# A helical minibinder against GreA

The starting design is a 79-residue minibinder that lays its first helix across transcription elongation factor GreA from Armatimonadota, with its second and third helices adding contacts.

Target sequence: MPKDEVILTVESKKKLEEELHRLRTVERARIAEAIRKARSYGDLSENFEYQAARREQAILNGKIAEIEAMLERAKVIEVEEKGWIDVGSKVTLVDASGKQIEYVIVDANSADPLNRRISYDSPIGQALLKRKAGEQVEVRLPNGRTVVYMIEDVSYS

Starting design: ESLIERAREIQYDLEALLAAYENTDDKEEKKEIKKEMKELKKEMKAFMKVLEGFPGADAKKALKSFEKAIKVLEKIVSQ

On helix 1, binder Y12 and E15 hydrogen-bond to target D121 and S122 respectively, while binder E22 and N23 reach the target strand carrying K99, I101 and Y103. Glutamates on helix 2 pair with target R145. On helix 3, binder K61 forms a salt bridge with target E66, but binder D58 holds a like charge close to that same glutamate.

All structures and binding effects here come from a computer model, not from measurement. Each trial makes swaps in the binder, starting from the best design so far, called the baseline.

## Trial 1: E22->D + N23->Q

What comes of shortening one side chain and lengthening its neighbour? The design is a poorer predicted binder, so the baseline stays. Binder E22 originally pairs with target R116, and N23 hydrogen-bonds to target Y103. Those bonds may depend on reach, but the variant cannot be placed reliably enough to tell.

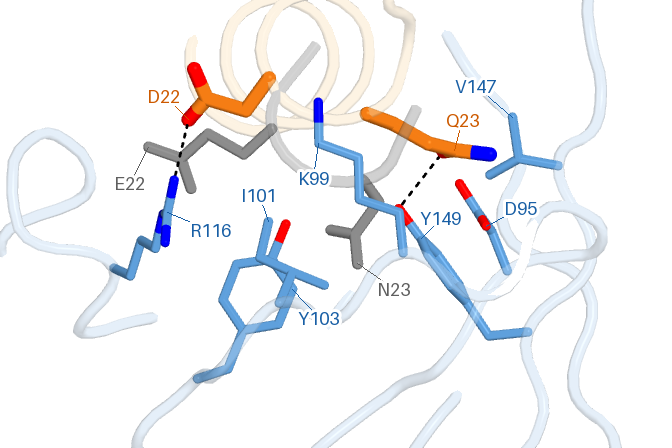
E22->D + N23->Q near target K99, Y103 and R116, with old side chains gray, new ones orange and target residues blue. Only one of the repeated predictions is pictured each time, with dashes for its possible hydrogen bonds; the discussion ignores those that don't recur across predictions.

## Trial 2: D13->Q + N23->H

How do glutamine and histidine fare on helix 1? They score below the baseline and are dropped. In the baseline, binder D13 rests on target P142, and N23 fits among target D95, I101 and Y149. The variant has no dependable pose. Both trials so far replace N23, which hints that asparagine suits this site without isolating it.

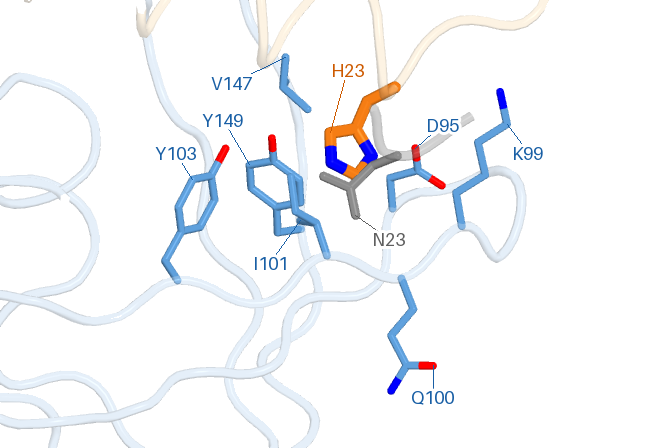
N23->H beside target D95, I101, Y103 and Y149.

## Trial 3: Y12->W + G56->S

What do a larger ring and a loop serine do? They are predicted to be helpful, and both enter the baseline. Binder W12 gives up tyrosine's hydrogen bonds to target D121 and lies against target D121, S122 and P123, a loop that may favor a broad ring. Binder S56 only grazes target I59, but neighbouring A57 now meets target K63. Either swap could be responsible.

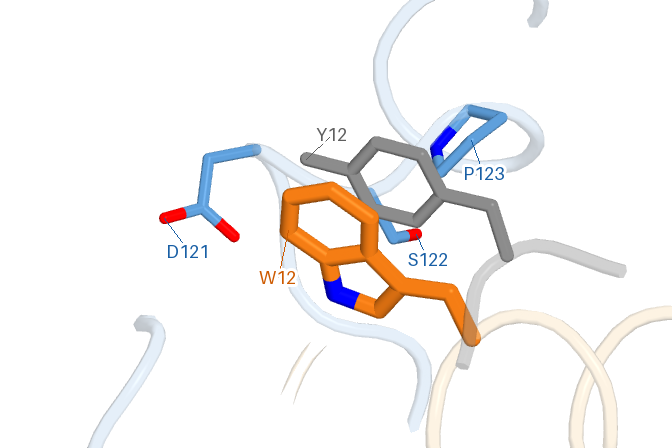
Y12->W beside target D121, S122 and P123.

## Trial 4: A57->Y + K60->D

How does helix 3 take an aromatic ring and a charge reversal? The result is a far better predicted binder and becomes the baseline. Where alanine meets only target K63, binder Y57 reaches target L16, E19, E66, I67 and M70, and its backbone hydrogen-bonds to E66. Binder D60 trades lysine's faint contact with target I59 for a salt bridge to target K63. Burying nonpolar surface and pairing charges plausibly both contribute.

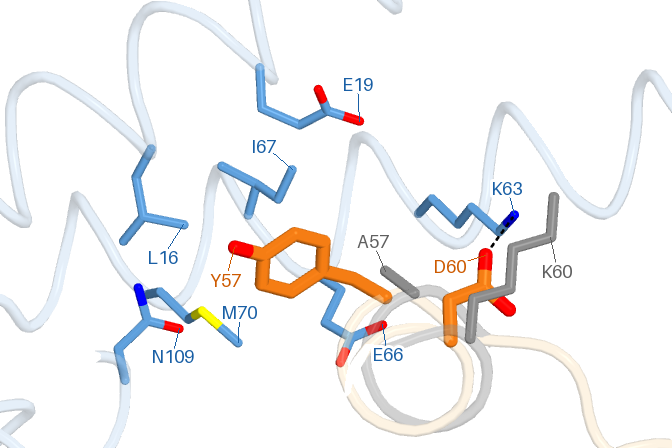
A57->Y + K60->D near target L16, K63, E66 and I67, with the old binder overlaid on the new pose.

## Trial 5: L17->D + D58->L

What if a leucine and an aspartate trade places? This design is predicted to bind more tightly and takes over as the baseline. Binder L58 removes a negative charge beside target E66 and nestles against target E66, M70 and N109, probably easing repulsion. Binder D17 exchanges leucine's contact with target P142 for a hydrogen bond to target N143. Binder R8 also gains a hydrogen bond to target N109. The credit cannot be divided between the swaps.

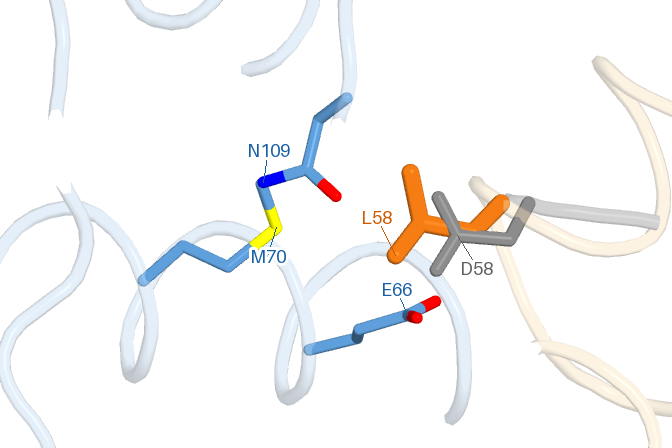
D58->L beside target E66, M70 and N109.

## Trial 6: E15->A + E52->K

Does replacing these glutamates matter? The pair is predicted to be harmless, but is not adopted. Binder E15 touches target I118 and hydrogen-bonds to target S122 and the I124 backbone, whereas alanine meets only target P113. Position 52 has no steady contact either way. The pose shifts, and new contacts from binder R8 to target A108, S119 and D121 may offset the loss.

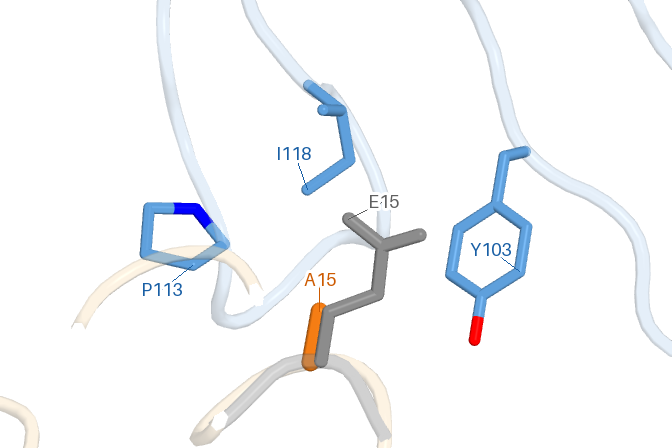
E15->A near target Y103, P113 and I118, with the old binder overlaid on the new pose.

## Trial 7: E32->L + G53->P

What follows from a leucine on helix 2 and a proline in the loop? Predicted binding hardly changes, and the baseline stands. Binder L32 loses glutamate's salt bridge to target R145, perhaps cheaply because binder E29 and E36 also pair with that arginine. At position 53, only a glancing contact with target I59 disappears.

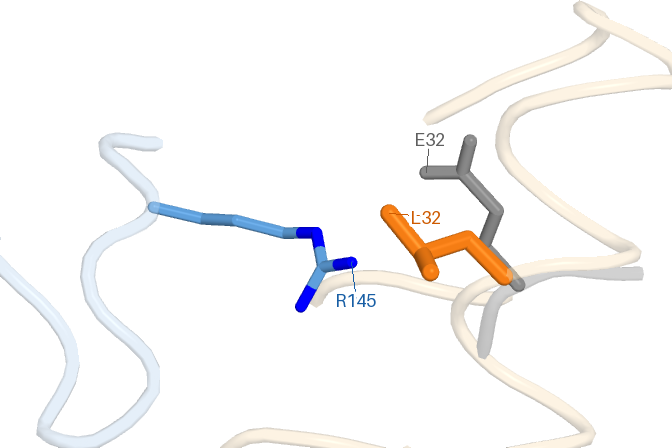
E32->L beside target R145.

## Trial 8: E15->G + L58->I

How do glycine and isoleucine perform within the helices? They score far below the baseline and are discarded. Binder G15 loses glutamate's hydrogen bonds, while I58 keeps target E66 and M70 but loses N109. The pose shifts, pulling binder W12 from target D121 and S122. Since alanine is tolerated at 15, glycine's weak preference for helices is a likelier cause than the missing bonds, though I58 may contribute.

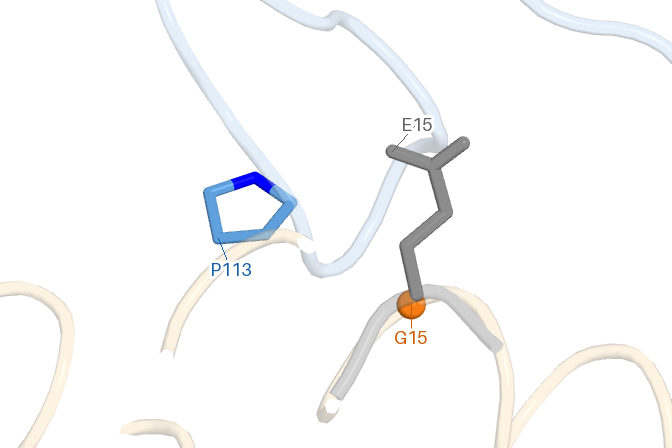
E15->G near target P113, with the old binder overlaid on the new pose.

## Trial 9: R8->K + A20->L

What is the effect of a different positive group and added nonpolar bulk? The design scores level with the baseline, which is retained. Binder K8 pairs with target D121 in place of arginine's bond to target N109. Binder L20 presses on target L141 and R145, which alanine hardly reaches. Meanwhile binder D17 loses its bond to target N143 and binder E29 its bridge to R145, so gains and losses may cancel.

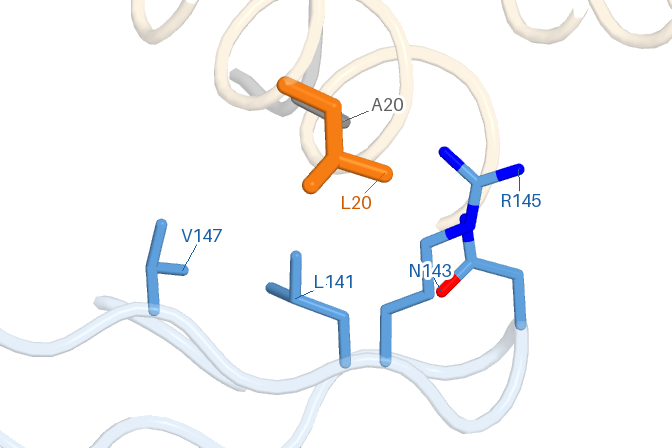
A20->L beside target L141, N143, R145 and V147.

## Trial 10: S56->E + Y57->V

What happens with glutamate and valine where helix 3 begins? The variant is predicted to bind much more weakly and is set aside. Binder V57 keeps target K63 but loses the ring's contacts with target L16, E19 and I67. Binder E56 touches target I59 instead of hydrogen-bonding to target E66 as serine does. Losing the ring probably matters, though the added acid may too.

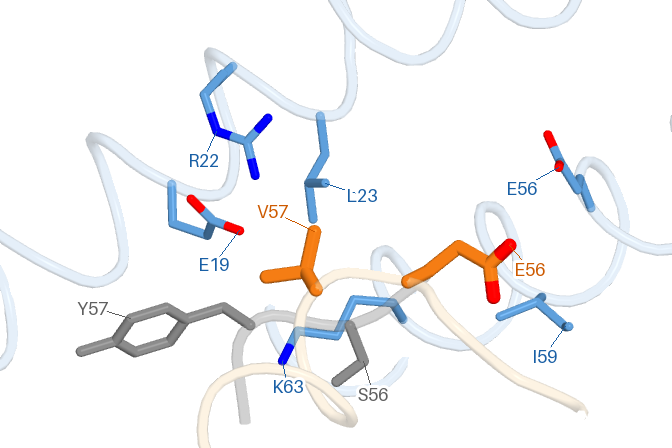
S56->E + Y57->V near target E19, I59 and K63, with the old binder overlaid on the new pose.

## Trial 11: P55->R + L58->Q

How does this region respond to more polar side chains? The predicted effect is neutral, leaving the baseline in place. Like proline, binder R55 touches target I59; it adds a salt bridge to target E56 but sits near positive target K63. Binder Q58 keeps the backbone bond to target E66 while losing leucine's packing, suggesting that avoiding negative charge here may matter more than being nonpolar.

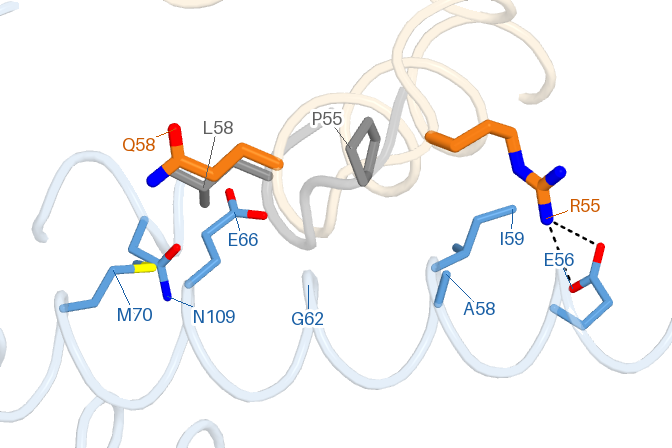
P55->R + L58->Q near target E56, I59, E66 and M70.

## Trial 12: R8->N + S56->R

What if helix 1 loses an arginine and the loop gains one? This is predicted to be very harmful, and neither swap is kept. In the baseline, binder R8 hydrogen-bonds to target N109, and S56 to target E66. Arginine may be too bulky for serine's site, but with no trustworthy pose, contacts cannot explain the result.

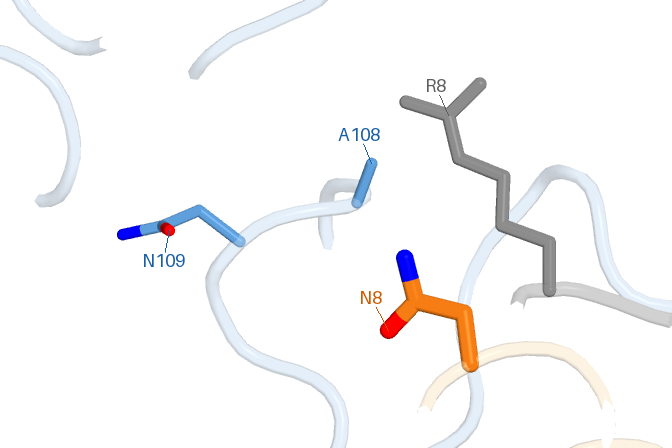
R8->N beside target A108 and N109.

## Trial 13: T24->E + E36->L

Does relocating a negative charge make a difference? The design is about as good a predicted binder as the baseline, which carries on. Binder L36 replaces a salt bridge to target R145 with packing against target N143. Position 24 remains marginal, skimming target R145 instead of S97. Again, one helix 2 glutamate appears dispensable.

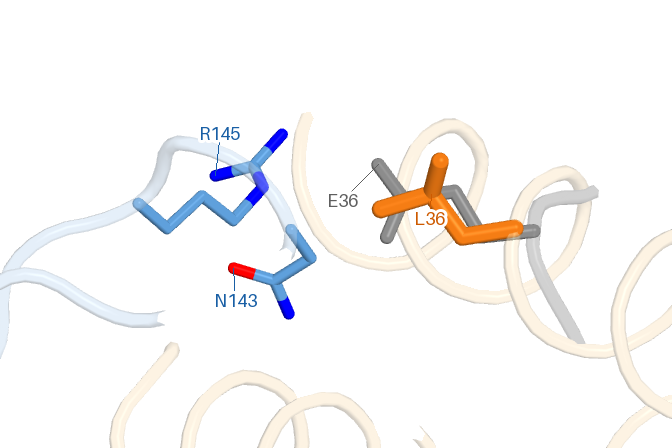
E36->L beside target N143 and R145.

## Trial 14: R8->L + F54->L

How does leucine serve at these positions? It leaves predicted binding about the same, so the baseline holds. Binder L8 loses arginine's bond to target N109, while binder K61 gains one there. Position 54 brushes target I59 with either side chain. R8 thus looks nonessential, which casts more suspicion on S56->R in trial 12.

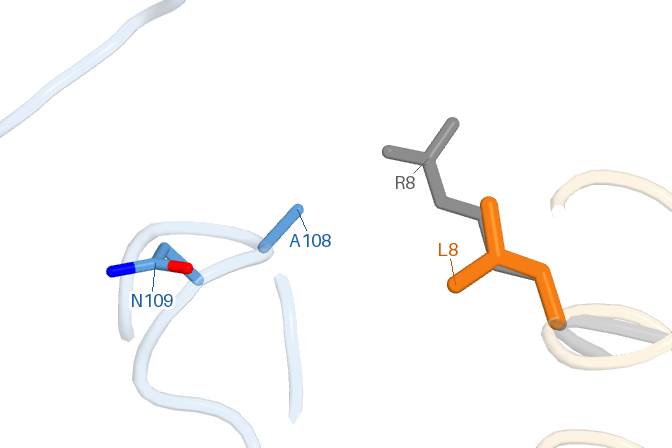
R8->L beside target A108 and N109.

## Trial 15: A16->Y + L58->H

What do new rings on helices 1 and 3 bring? They make a far poorer predicted binder and are not carried forward. Binder A16 sits against target L141 and P142, its backbone bonded to target N143. Tyrosine instead meets target L141, R145 and V147 in a shifted pose, and binder E15 loses its bond to target S122. Binder H58 still touches target E66 and M70. Crowding at 16 is a plausible cause, though not an isolated one.

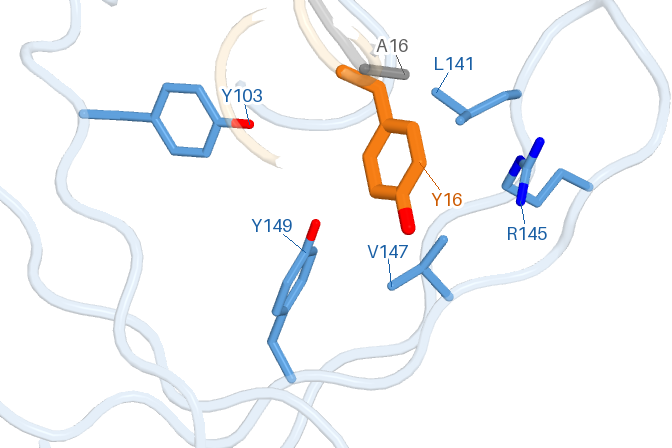
A16->Y near target L141, R145 and V147, with the old binder overlaid on the new pose.

## Trial 16: G53->W + V72->Y

And what about large aromatics at 53 and 72? The variant scores alongside the baseline and does not replace it. Binder W53 merely skims target R55, much as glycine skims target I59. Binder Y72 rests on target L114 just as valine does, so the extra bulk seems to find little to grip.

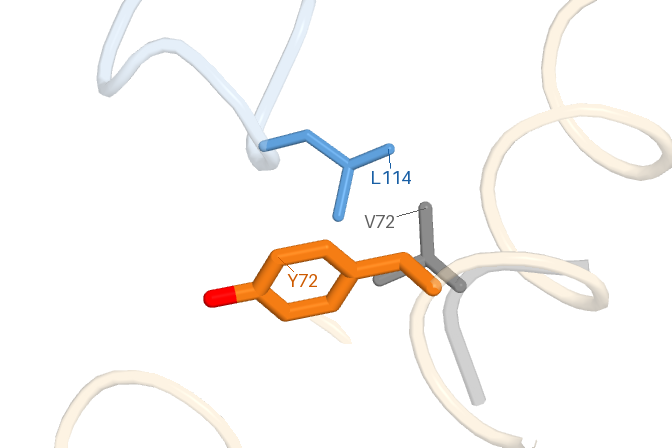
V72->Y beside target L114.

## Trial 17: Y57->A + L58->D

What results from restoring these starting residues? The design is predicted to bind far more weakly, and the baseline remains. Binder A57 keeps its contact with target K63 and its backbone bond to target E66, but cannot reach target L16, E19 or I67. Binder D58 loses leucine's packing and returns a negative charge beside E66. Both changes plausibly hurt.

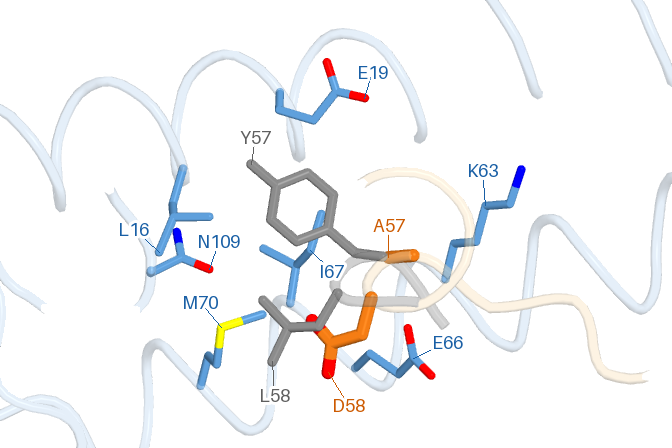
Y57->A + L58->D near target L16, E19, E66, I67 and M70.

## Trial 18: E15->V + S56->D

How do a branched side chain and a short acid fare? They score far below the baseline and are left out. No reliable pose shows what replaces the bonds from binder E15 to target S122 and I124, or from binder S56 to target E66. Valine suits helices less than the tolerated alanine, and aspartate could repel E66, but both explanations are inferences.

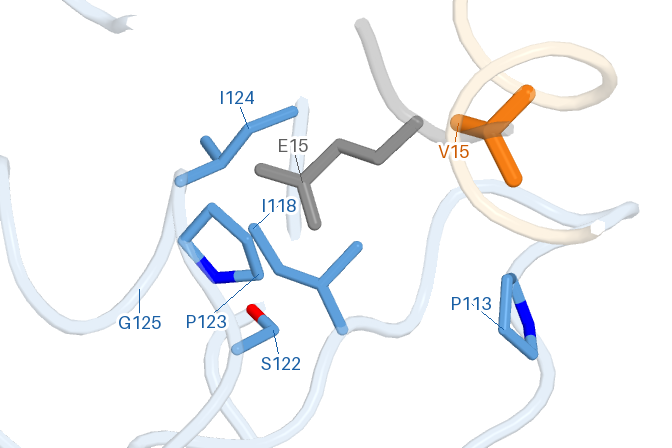
E15->V beside target P113, I118, S122 and I124.

## The resulting design

The best design is the one from trial 5, a far better predicted binder than the start, with a confidently modelled interface. It carries Y12->W + L17->D + G56->S + A57->Y + D58->L + K60->D.

Final sequence: ESLIERAREIQWDLEADLAAYENTDDKEEKKEIKKEMKELKKEMKAFMKVLEGFPSYLADKALKSFEKAIKVLEKIVSQ

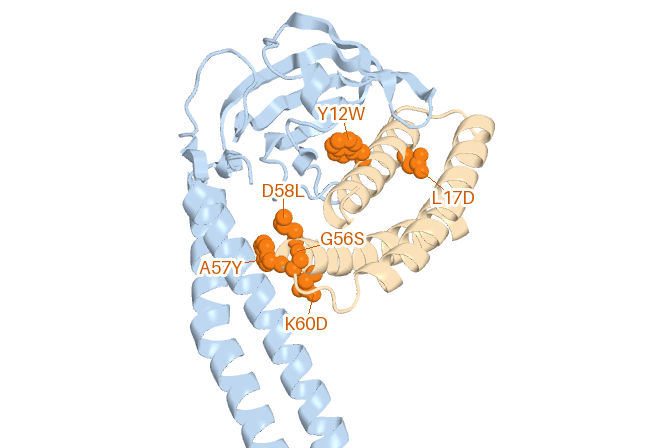
The whole final complex, with the target pale blue, the binder pale orange and side chains that differ from the start as orange spheres.

## What this target wants from a binder

The predictions favor a close fit between the start of binder helix 3 and the target's helices. That means a large aromatic at 57 reaching target L16 and I67, an uncharged residue such as leucine at 58 beside target E66, a small neutral hydrogen-bonding residue at 56, and an acid at 60 facing target K63.

On helix 1, they favor tryptophan at 12 against target D121 to P123, a helix-friendly glutamate or alanine at 15, a small residue at 16, aspartate at 17 near target N143, and the original E22 and N23. Helix 2 supplies acids around target R145, although binder E32 or E36 can be spared. Binder positions 20, 24, 52 to 55 and 72 tolerate the swaps tried.

The predictions disfavor designs that shrink 57, put a charge at 56 or an acid at 58, add bulk at 16, or use glycine or valine at 15. Because every swap is tested with a partner, these preferences for single positions remain inferences.